Client: Which surface of the target does this nanobody cover? The target is a DUF3558 domain-containing protein from Nocardiopsis.

Target sequence: MRGPGWAATAAAVVLVGGCSGEVELADRDSIDQFGVPALDLDAEHPCDLVPDATAVELGILHEDGSGSAQSDGNCYFTNRVDASVDVRVDRFDEDLATESAVAATVSAAFSGAEGREFASVEGYPGFTTAFPDSCDLLVATSDEHELFVQVSADDACDTAVEVARTVIANSPES

Starting nanobody: QVQLQESGGGLVQAGGSLRLSCAASGNYFLFNRTGWYRQAPGKEREFVAAIDFAGGTEYADSVKGRFTISRDNAKNTVYLQMNSLKPEDTAVYYCASPGFRYWGQGTQVTVSS

Co-folded model of the target and the binder:
Amino acid sequence: MRGPGWAATAAAVVLVGGCSGEVELADRDSIDQFGVPALDLDAEHPCDLVPDATAVELGILHEDGSGSAQSDGNCYFTNRVDASVDVRVDRFDEDLATESAVAATVSAAFSGAEGREFASVEGYPGFTTAFPDSCDLLVATSDEHELFVQVSADDACDTAVEVARTVIANSPES
Amino acid sequence: QVQLQESGGGLVQAGGSLRLSCAASGNYFLFNRTGWYRQAPGKEREFVAAIDFAGGTEYADSVKGRFTISRDNAKNTVYLQMNSLKPEDTAVYYCASPGFRYWGQGTQVTVSS
Repeated sequence: MRGPGWAATAAAVVLVGGCSGEVELADRDSIDQFGVPALDLDAEHPCDLVPDATAVELGILHEDGSGSAQSDGNCYFTNRVDASVDVRVDRFDEDLATESAVAATVSAAFSGAEGREFASVEGYPGFTTAFPDSCDLLVATSDEHELFVQVSADDACDTAVEVARTVIANSPES
Repeated sequence: QVQLQESGGGLVQAGGSLRLSCAASGNYFLFNRTGWYRQAPGKEREFVAAIDFAGGTEYADSVKGRFTISRDNAKNTVYLQMNSLKPEDTAVYYCASPGFRYWGQGTQVTVSS
């Protein structure tokens, strides 16, 4: 039985109340506790996460299909006007922390830093961190992997969420 | 376990300078956006400066022109050069990475008038 019956599992009213949200989220350490399947993202070929035609539709790649390049584990996209995006998949190294990628992501989302907000992307837990001219989005997609999206653009956080939504929608389940 | 270690804080007179350093322990590399936040007593942590994967930088308005963030990939270290310090800059300064998920222990900066 997950958590006490008053807050974590049995009382939808308590969950909606929000006061116990941090406690319930602190107990979550696996992706299946969010009601979504683990995803199989290709960390070695990050440019495949957003196909060129899709990147053009999102406004992050130039309409002639040029402006993407891979460097190390990052794929960089630009429309060569007013948007650039970095996409990568990081393997969460359990030696770096005592918790899963999910637990670490949830804990970070509620750390109280300026510009930080919890984000749910297609049910996957994440957070955005807004900066003056950019936004970072980090989303746990399995117990071991995170999708990282960095955007420099107008409405950068909205763009980051749309990129992540696209990656998730096109990714196979593990 | 990831440990970000800040160093370089201390007491300095207004108008002075300090340089903060952030290093990761173990085999961790600071290749994601890395930055600095600060927290004065009774306040929330506020953004100071960040440097991204490609070397692009951003600054809070209150420090722009006075602080410079930089990265040395060979040393796996991020720096915050703080010039023209004001008493309002007094705070604990925290380094954060990757994606601002992890925080260091903090280093105290005190600027006397």

Consultant: Mostly a face of beta strands, including the target's Arg88, Phe131, Asp136 and Gln150, plus a neighbouring helix and the loop around Glu114. Numbering is sequential along each chain, without an antibody scheme. All structures and binding effects here are model predictions, and experiments might show otherwise.

Client: With the starting nanobody as the baseline, is it true that R33K + P98A + F100V would leave binding unaffected?

Consultant: No, predicted binding drops sharply, and no reliable pose emerges. The binder's Arg33, in CDR1, forms a salt bridge with target Asp136 and hydrogen-bonds to Ser134. Lysine keeps the charge but lacks arginine's flat, branched tip. That may matter, though the CDR3 replacements, at positions with little contact, could also contribute.

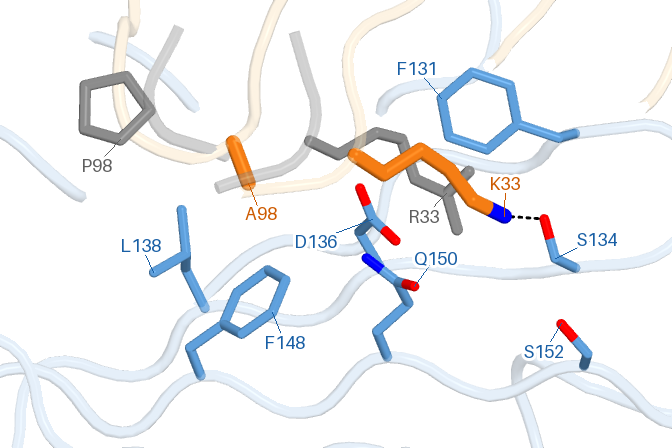
R33K and P98A near target Phe131, Ser134 and Asp136, with old side chains gray, new ones orange and target residues blue. These views use one predicted model apiece and draw its polar contacts as dashes; the discussion ignores those that don't recur across predictions.

Client: Is binding better after Y28N + D52W + E58Y, or not?

Consultant: Not. It's predicted to be far worse, without a credible complex. In CDR2, the binder's Glu58 gives up hydrogen bonds to target Asp133 and Ser134, while Asp52, which only grazes Gln150, becomes much bulkier. Binder Tyr28 has no stable contact to lose. The responsible replacement can't be singled out.

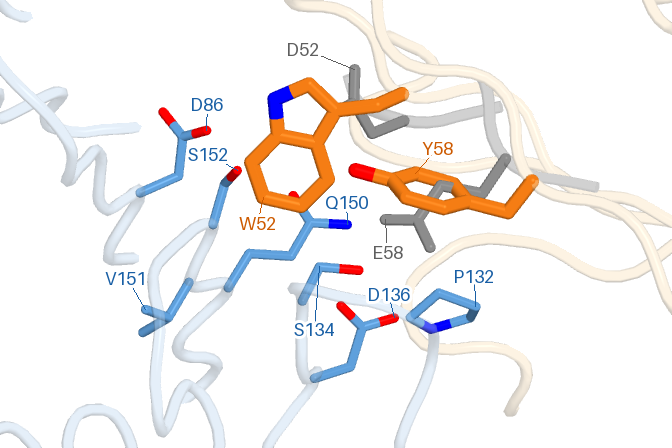
E58Y and D52W with target Asp86, Ser134 and Gln150.

Client: Would R33Q + F53A + E58H bind any differently from the baseline?

Consultant: Yes, much more weakly in the model, which finds no settled pose. Glutamine cannot keep binder Arg33's salt bridge, alanine removes Phe53's ring from target Asn74, and histidine alters the hydrogen bonding at binder position 58. Any of these could hurt.

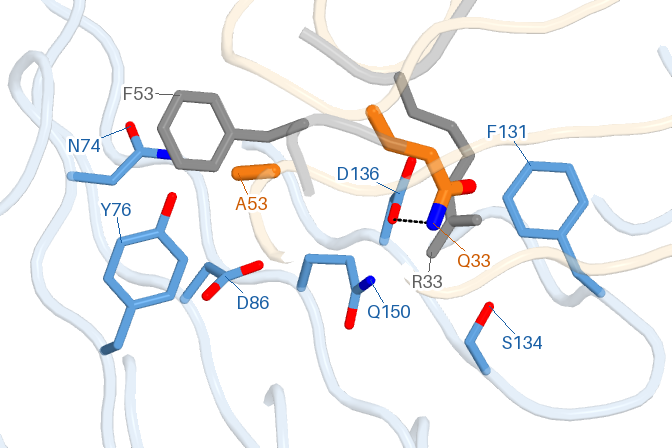
R33Q and F53A with target Asn74, Phe131 and Asp136.

Client: Would F31W + R33T + D52S leave binding unaffected?

Consultant: No, computed binding falls steeply, and the placement becomes uncertain. The binder's Phe31 rests against target Arg88, where tryptophan needs more room. Threonine at 33 is short and neutral, so probably cannot hold target Asp136. Binder Asp52 has little contact to give up.

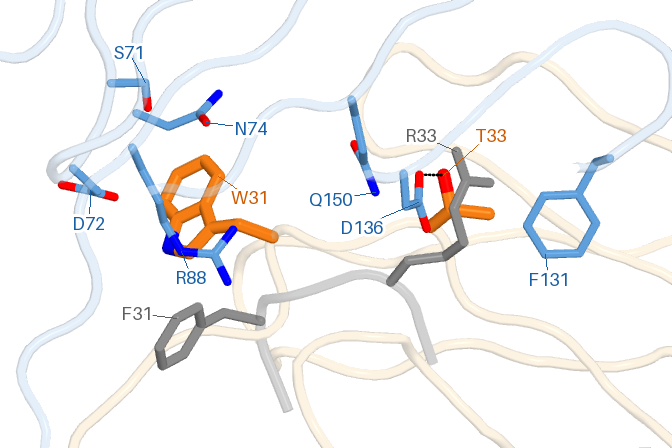
R33T and F31W with target Arg88, Phe131 and Asp136.

Client: Is binding better after Y102V alone?

Consultant: It's predicted to be far worse, with no dependable pose. The binder's Tyr102 only brushes target Phe92, so the contacts don't explain this. Perhaps the ring supports the shape of CDR3.

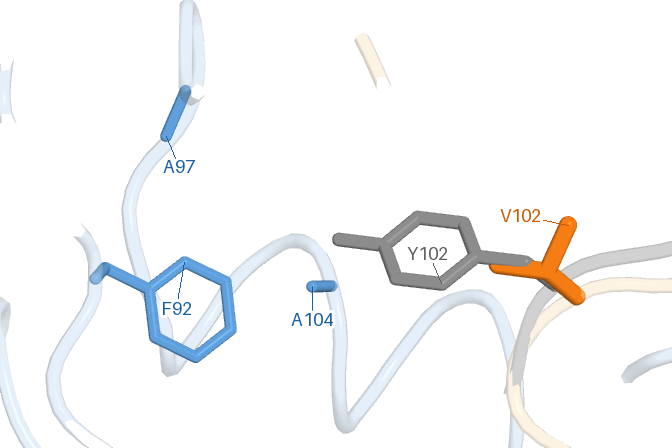
Y102V with target Phe92, Ala97 and Ala104.

Client: Would R33K + D52L + Y102V bind any differently?

Consultant: Yes, far more weakly, with no convincing complex predicted. Y102V does that on its own, so we learn little about lysine facing target Asp136 or leucine near target Gln150.

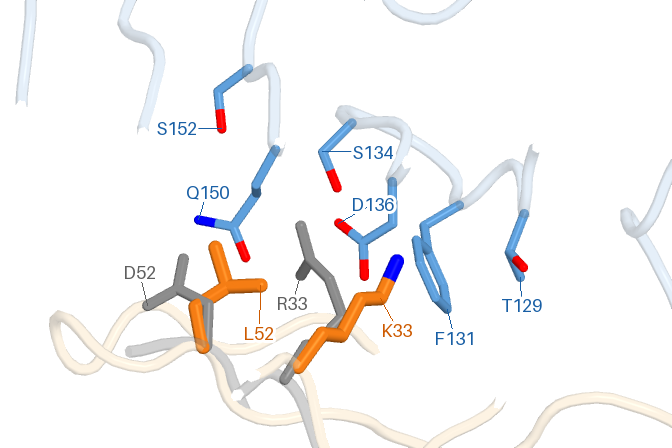
R33K and D52L laid onto the baseline pose, with target Asp136 and Gln150.

Client: Is it true that Y28N + F31S + E58Y would leave binding unaffected?

Consultant: No, predicted binding rises greatly, and this becomes the baseline. The binder's Tyr58 lies against target Phe131 and hydrogen-bonds to Ser152, giving up glutamate's hydrogen bonds but also its like charge beside Asp133. Binder Arg33 gains bonds to target Ser152 and the Val151 backbone. In CDR1, Ser31 only skims target Arg88, and Asn28 has no stable contact.

The earlier variant with Y28N and E58Y kept Phe31 and added Trp52, so the difference lies at those binder positions, possibly through crowding.

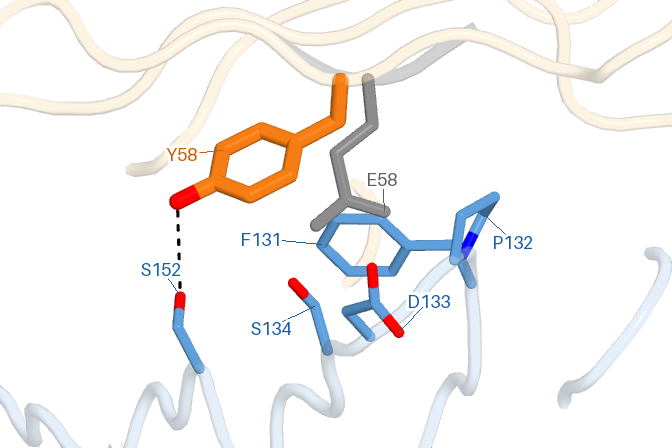
E58Y with target Phe131, Asp133 and Ser152.

Client: Is binding better after N32E + S97L + Y102V, or not?

Consultant: Not. The model rates it far worse and cannot place it reliably. The binder's Asn32 hydrogen-bonds to target Arg88 and Gln150, a fit that longer glutamate might spoil, while Ser97 makes no lasting contact. Y102V, already damaging alone, could account for the whole loss.

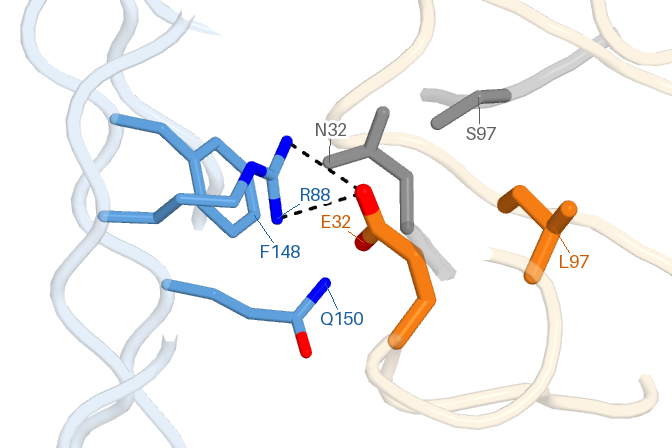
N32E and S97L with target Arg88, Phe148 and Gln150.

Client: Would S31T + R33D + F100A bind any differently from the baseline?

Consultant: Yes, much more weakly, with no trustworthy pose computed. Aspartate at binder position 33 would face target Asp136, swapping attraction for likely repulsion. Threonine also adds bulk near target Arg88, and alanine removes the ring from binder Phe100, whose backbone bonds to target Arg116.

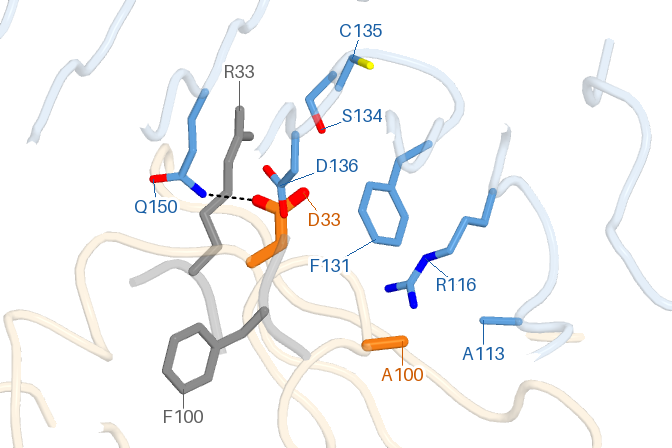
R33D and F100A with target Arg116, Phe131 and Asp136.

Client: Would F53W leave binding unaffected?

Consultant: Yes, essentially unaffected in the prediction. The binder's Phe53 has no stable contact in this baseline. Tryptophan reaches target Tyr76, but that brings no clear benefit, so phenylalanine stays.

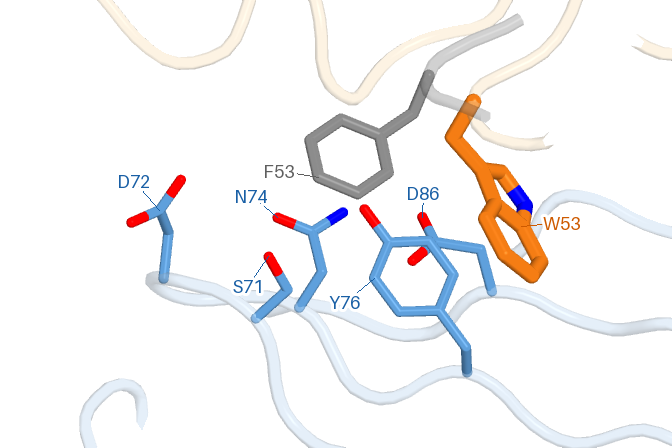
F53W with target Asn74, Tyr76 and Asp86.

Client: Is binding better after F100E?

Consultant: It's expected to be far worse, and the pose becomes unreliable. Binder Phe100 bonds to target Arg116 through its backbone, which glutamate could also do, so that contact doesn't explain the loss. A charge may be poorly suited to the nearby target Leu138 and Phe148, or the ring may steady CDR3.

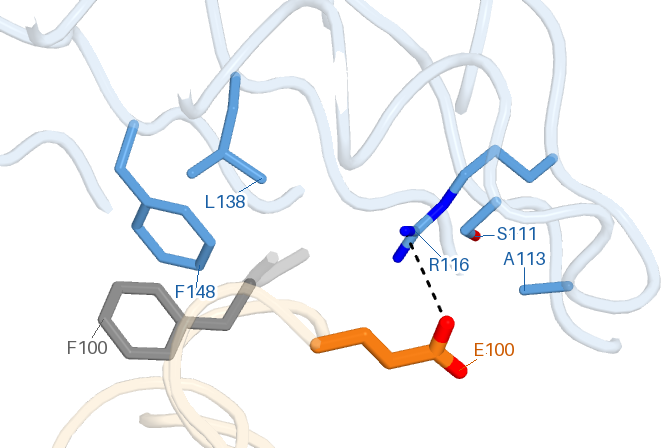
F100E with target Arg116, Leu138 and Phe148.

Client: Would F53Y + G99D + Y102R bind any differently?

Consultant: Yes, far more weakly, and the model settles on no pose. The binder's Gly99 sits close to target Phe127, Thr129, Asp136 and Phe148, where aspartate could bring crowding and repulsion. Losing binder Tyr102 is another suspect. Tyrosine at 53 seems less likely, since that position accepts tryptophan.

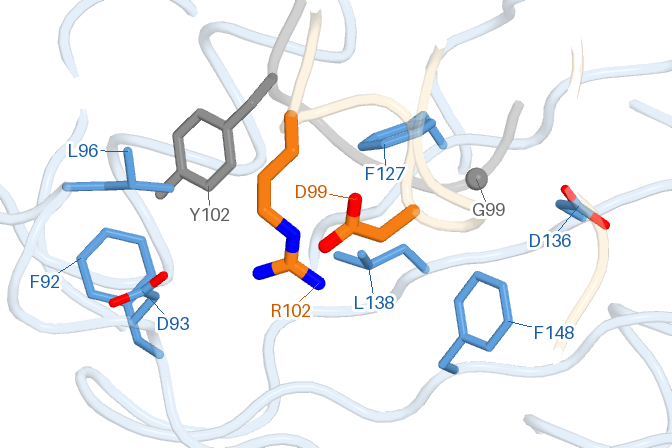
G99D and Y102R with target Phe92, Asp136 and Phe148.

Client: Is it true that L30S + D52W + A54L would leave binding unaffected?

Consultant: No, predicted binding rises, making this the baseline. None of the old side chains has a lasting contact, and neither does binder Ser30. In CDR2, however, Trp52 now covers target Ser84, Asp86 and Gln150, while Leu54 meets Tyr76 and Ser84. Binder Ser31 gains a backbone bond to target Gln150 as Arg33 stops packing there.

The larger side chains plausibly fill unused space, though the credit can't be divided. D52W is clearly acceptable here, despite its earlier showing alongside Phe31.

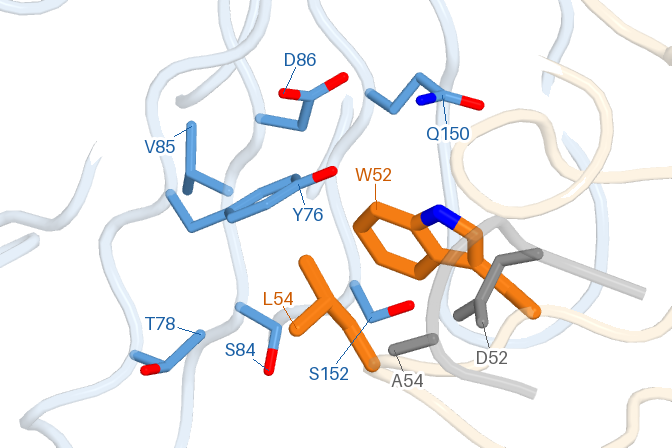
D52W and A54L with target Tyr76, Ser84, Asp86 and Gln150.

Client: Is binding better after A50N + P98A + Y102L, or not?

Consultant: Not. It's far worse by prediction, with no well-defined complex. The binder's Pro98 now packs against target Phe131 and makes backbone bonds to Arg116 and Thr129, which alanine might disturb. But asparagine also puts a larger, polar group near Phe131, and binder Tyr102, just touching target Leu96, loses its ring. The cause remains open.

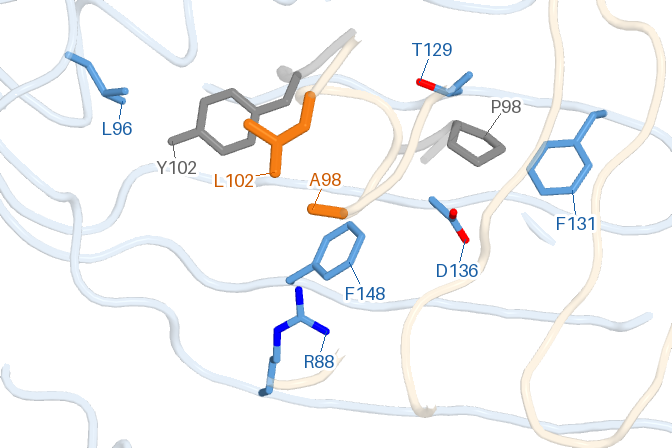
P98A and Y102L laid onto the baseline pose, with target Leu96, Thr129 and Phe131.

Client: Would P98G bind any differently from the baseline?

Consultant: Yes, more strongly in the model, so it is carried forward. Glycine gives up proline's contacts and only grazes target Leu138 and Phe148. Elsewhere, binder Ser31 gains a hydrogen bond to target Arg88, Glu44 bonds to the target's Ala113 backbone, and Ala50 packs against Phe131. Glycine's flexibility may let the whole binder seat better.

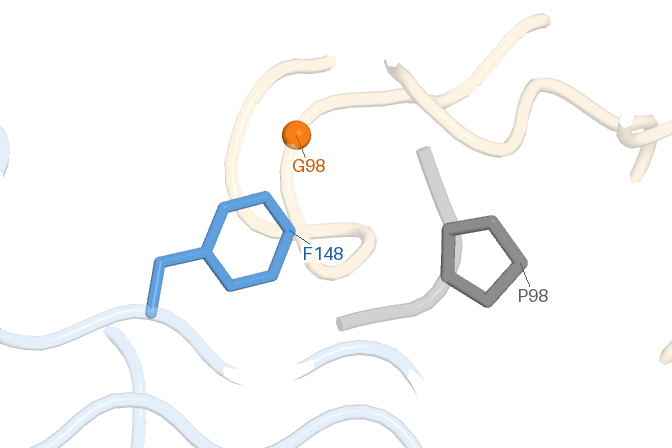
P98G near target Phe148, with the two binders overlaid.

Client: Would S31F leave binding unaffected?

Consultant: No, predicted binding drops sharply, leaving no reliable pose. The binder's Ser31 hydrogen-bonds to target Asn74 and Arg88, and through its backbone to Gln150. Phenylalanine lacks the hydroxyl and probably crowds this polar spot. The starting design accommodates Phe31, so the penalty seems to depend on its surroundings, perhaps including binder Trp52.

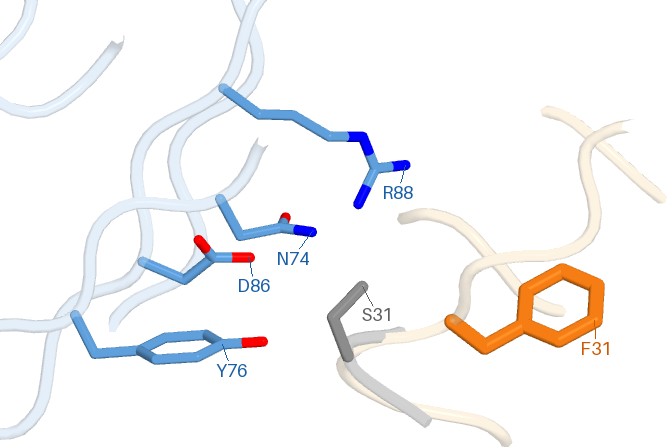
S31F laid onto the baseline pose, with target Asn74, Tyr76 and Arg88.

Client: Which design comes out best overall?

Consultant: The one carrying Y28N + L30S + F31S + D52W + A54L + E58Y + P98G. It is predicted to bind far better than the start, with a confidently modelled interface.

Its sequence: QVQLQESGGGLVQAGGSLRLSCAASGNNFSSNRTGWYRQAPGKEREFVAAIWFLGGTYYADSVKGRFTISRDNAKNTVYLQMNSLKPEDTAVYYCASGGFRYWGQGTQVTVSS

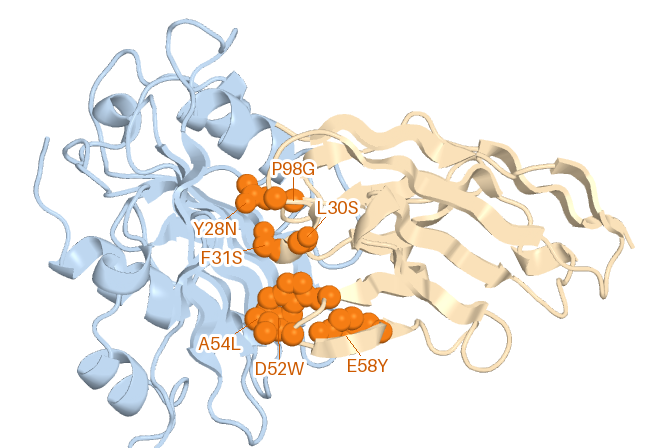
The whole final complex, with the target pale blue, the binder pale orange and side chains that differ from the start as orange spheres.

Client: What does this target want from a binder?

Consultant: The predictions favor arginine at binder position 33, paired with target Asp136, although it is never replaced alone. They favor small polar residues at 28, 31 and 32 around target Arg88. In CDR2, they favor Trp52 and Leu54 across the target's Tyr76, Ser84 and Asp86 patch, and Tyr58 against Phe131.

In CDR3, they favor glycine at 98 and keeping Gly99, Phe100 and Tyr102, with Arg101 forming a salt bridge to target Glu146. The framework's Glu44, Arg45 and Phe47 hold the target loop at Ala113 and Glu114.

They argue against valine at binder position 102, glutamate at 100 and phenylalanine at 31 in the final setting. Less certainly, they disfavor acidic side chains facing target Asp136.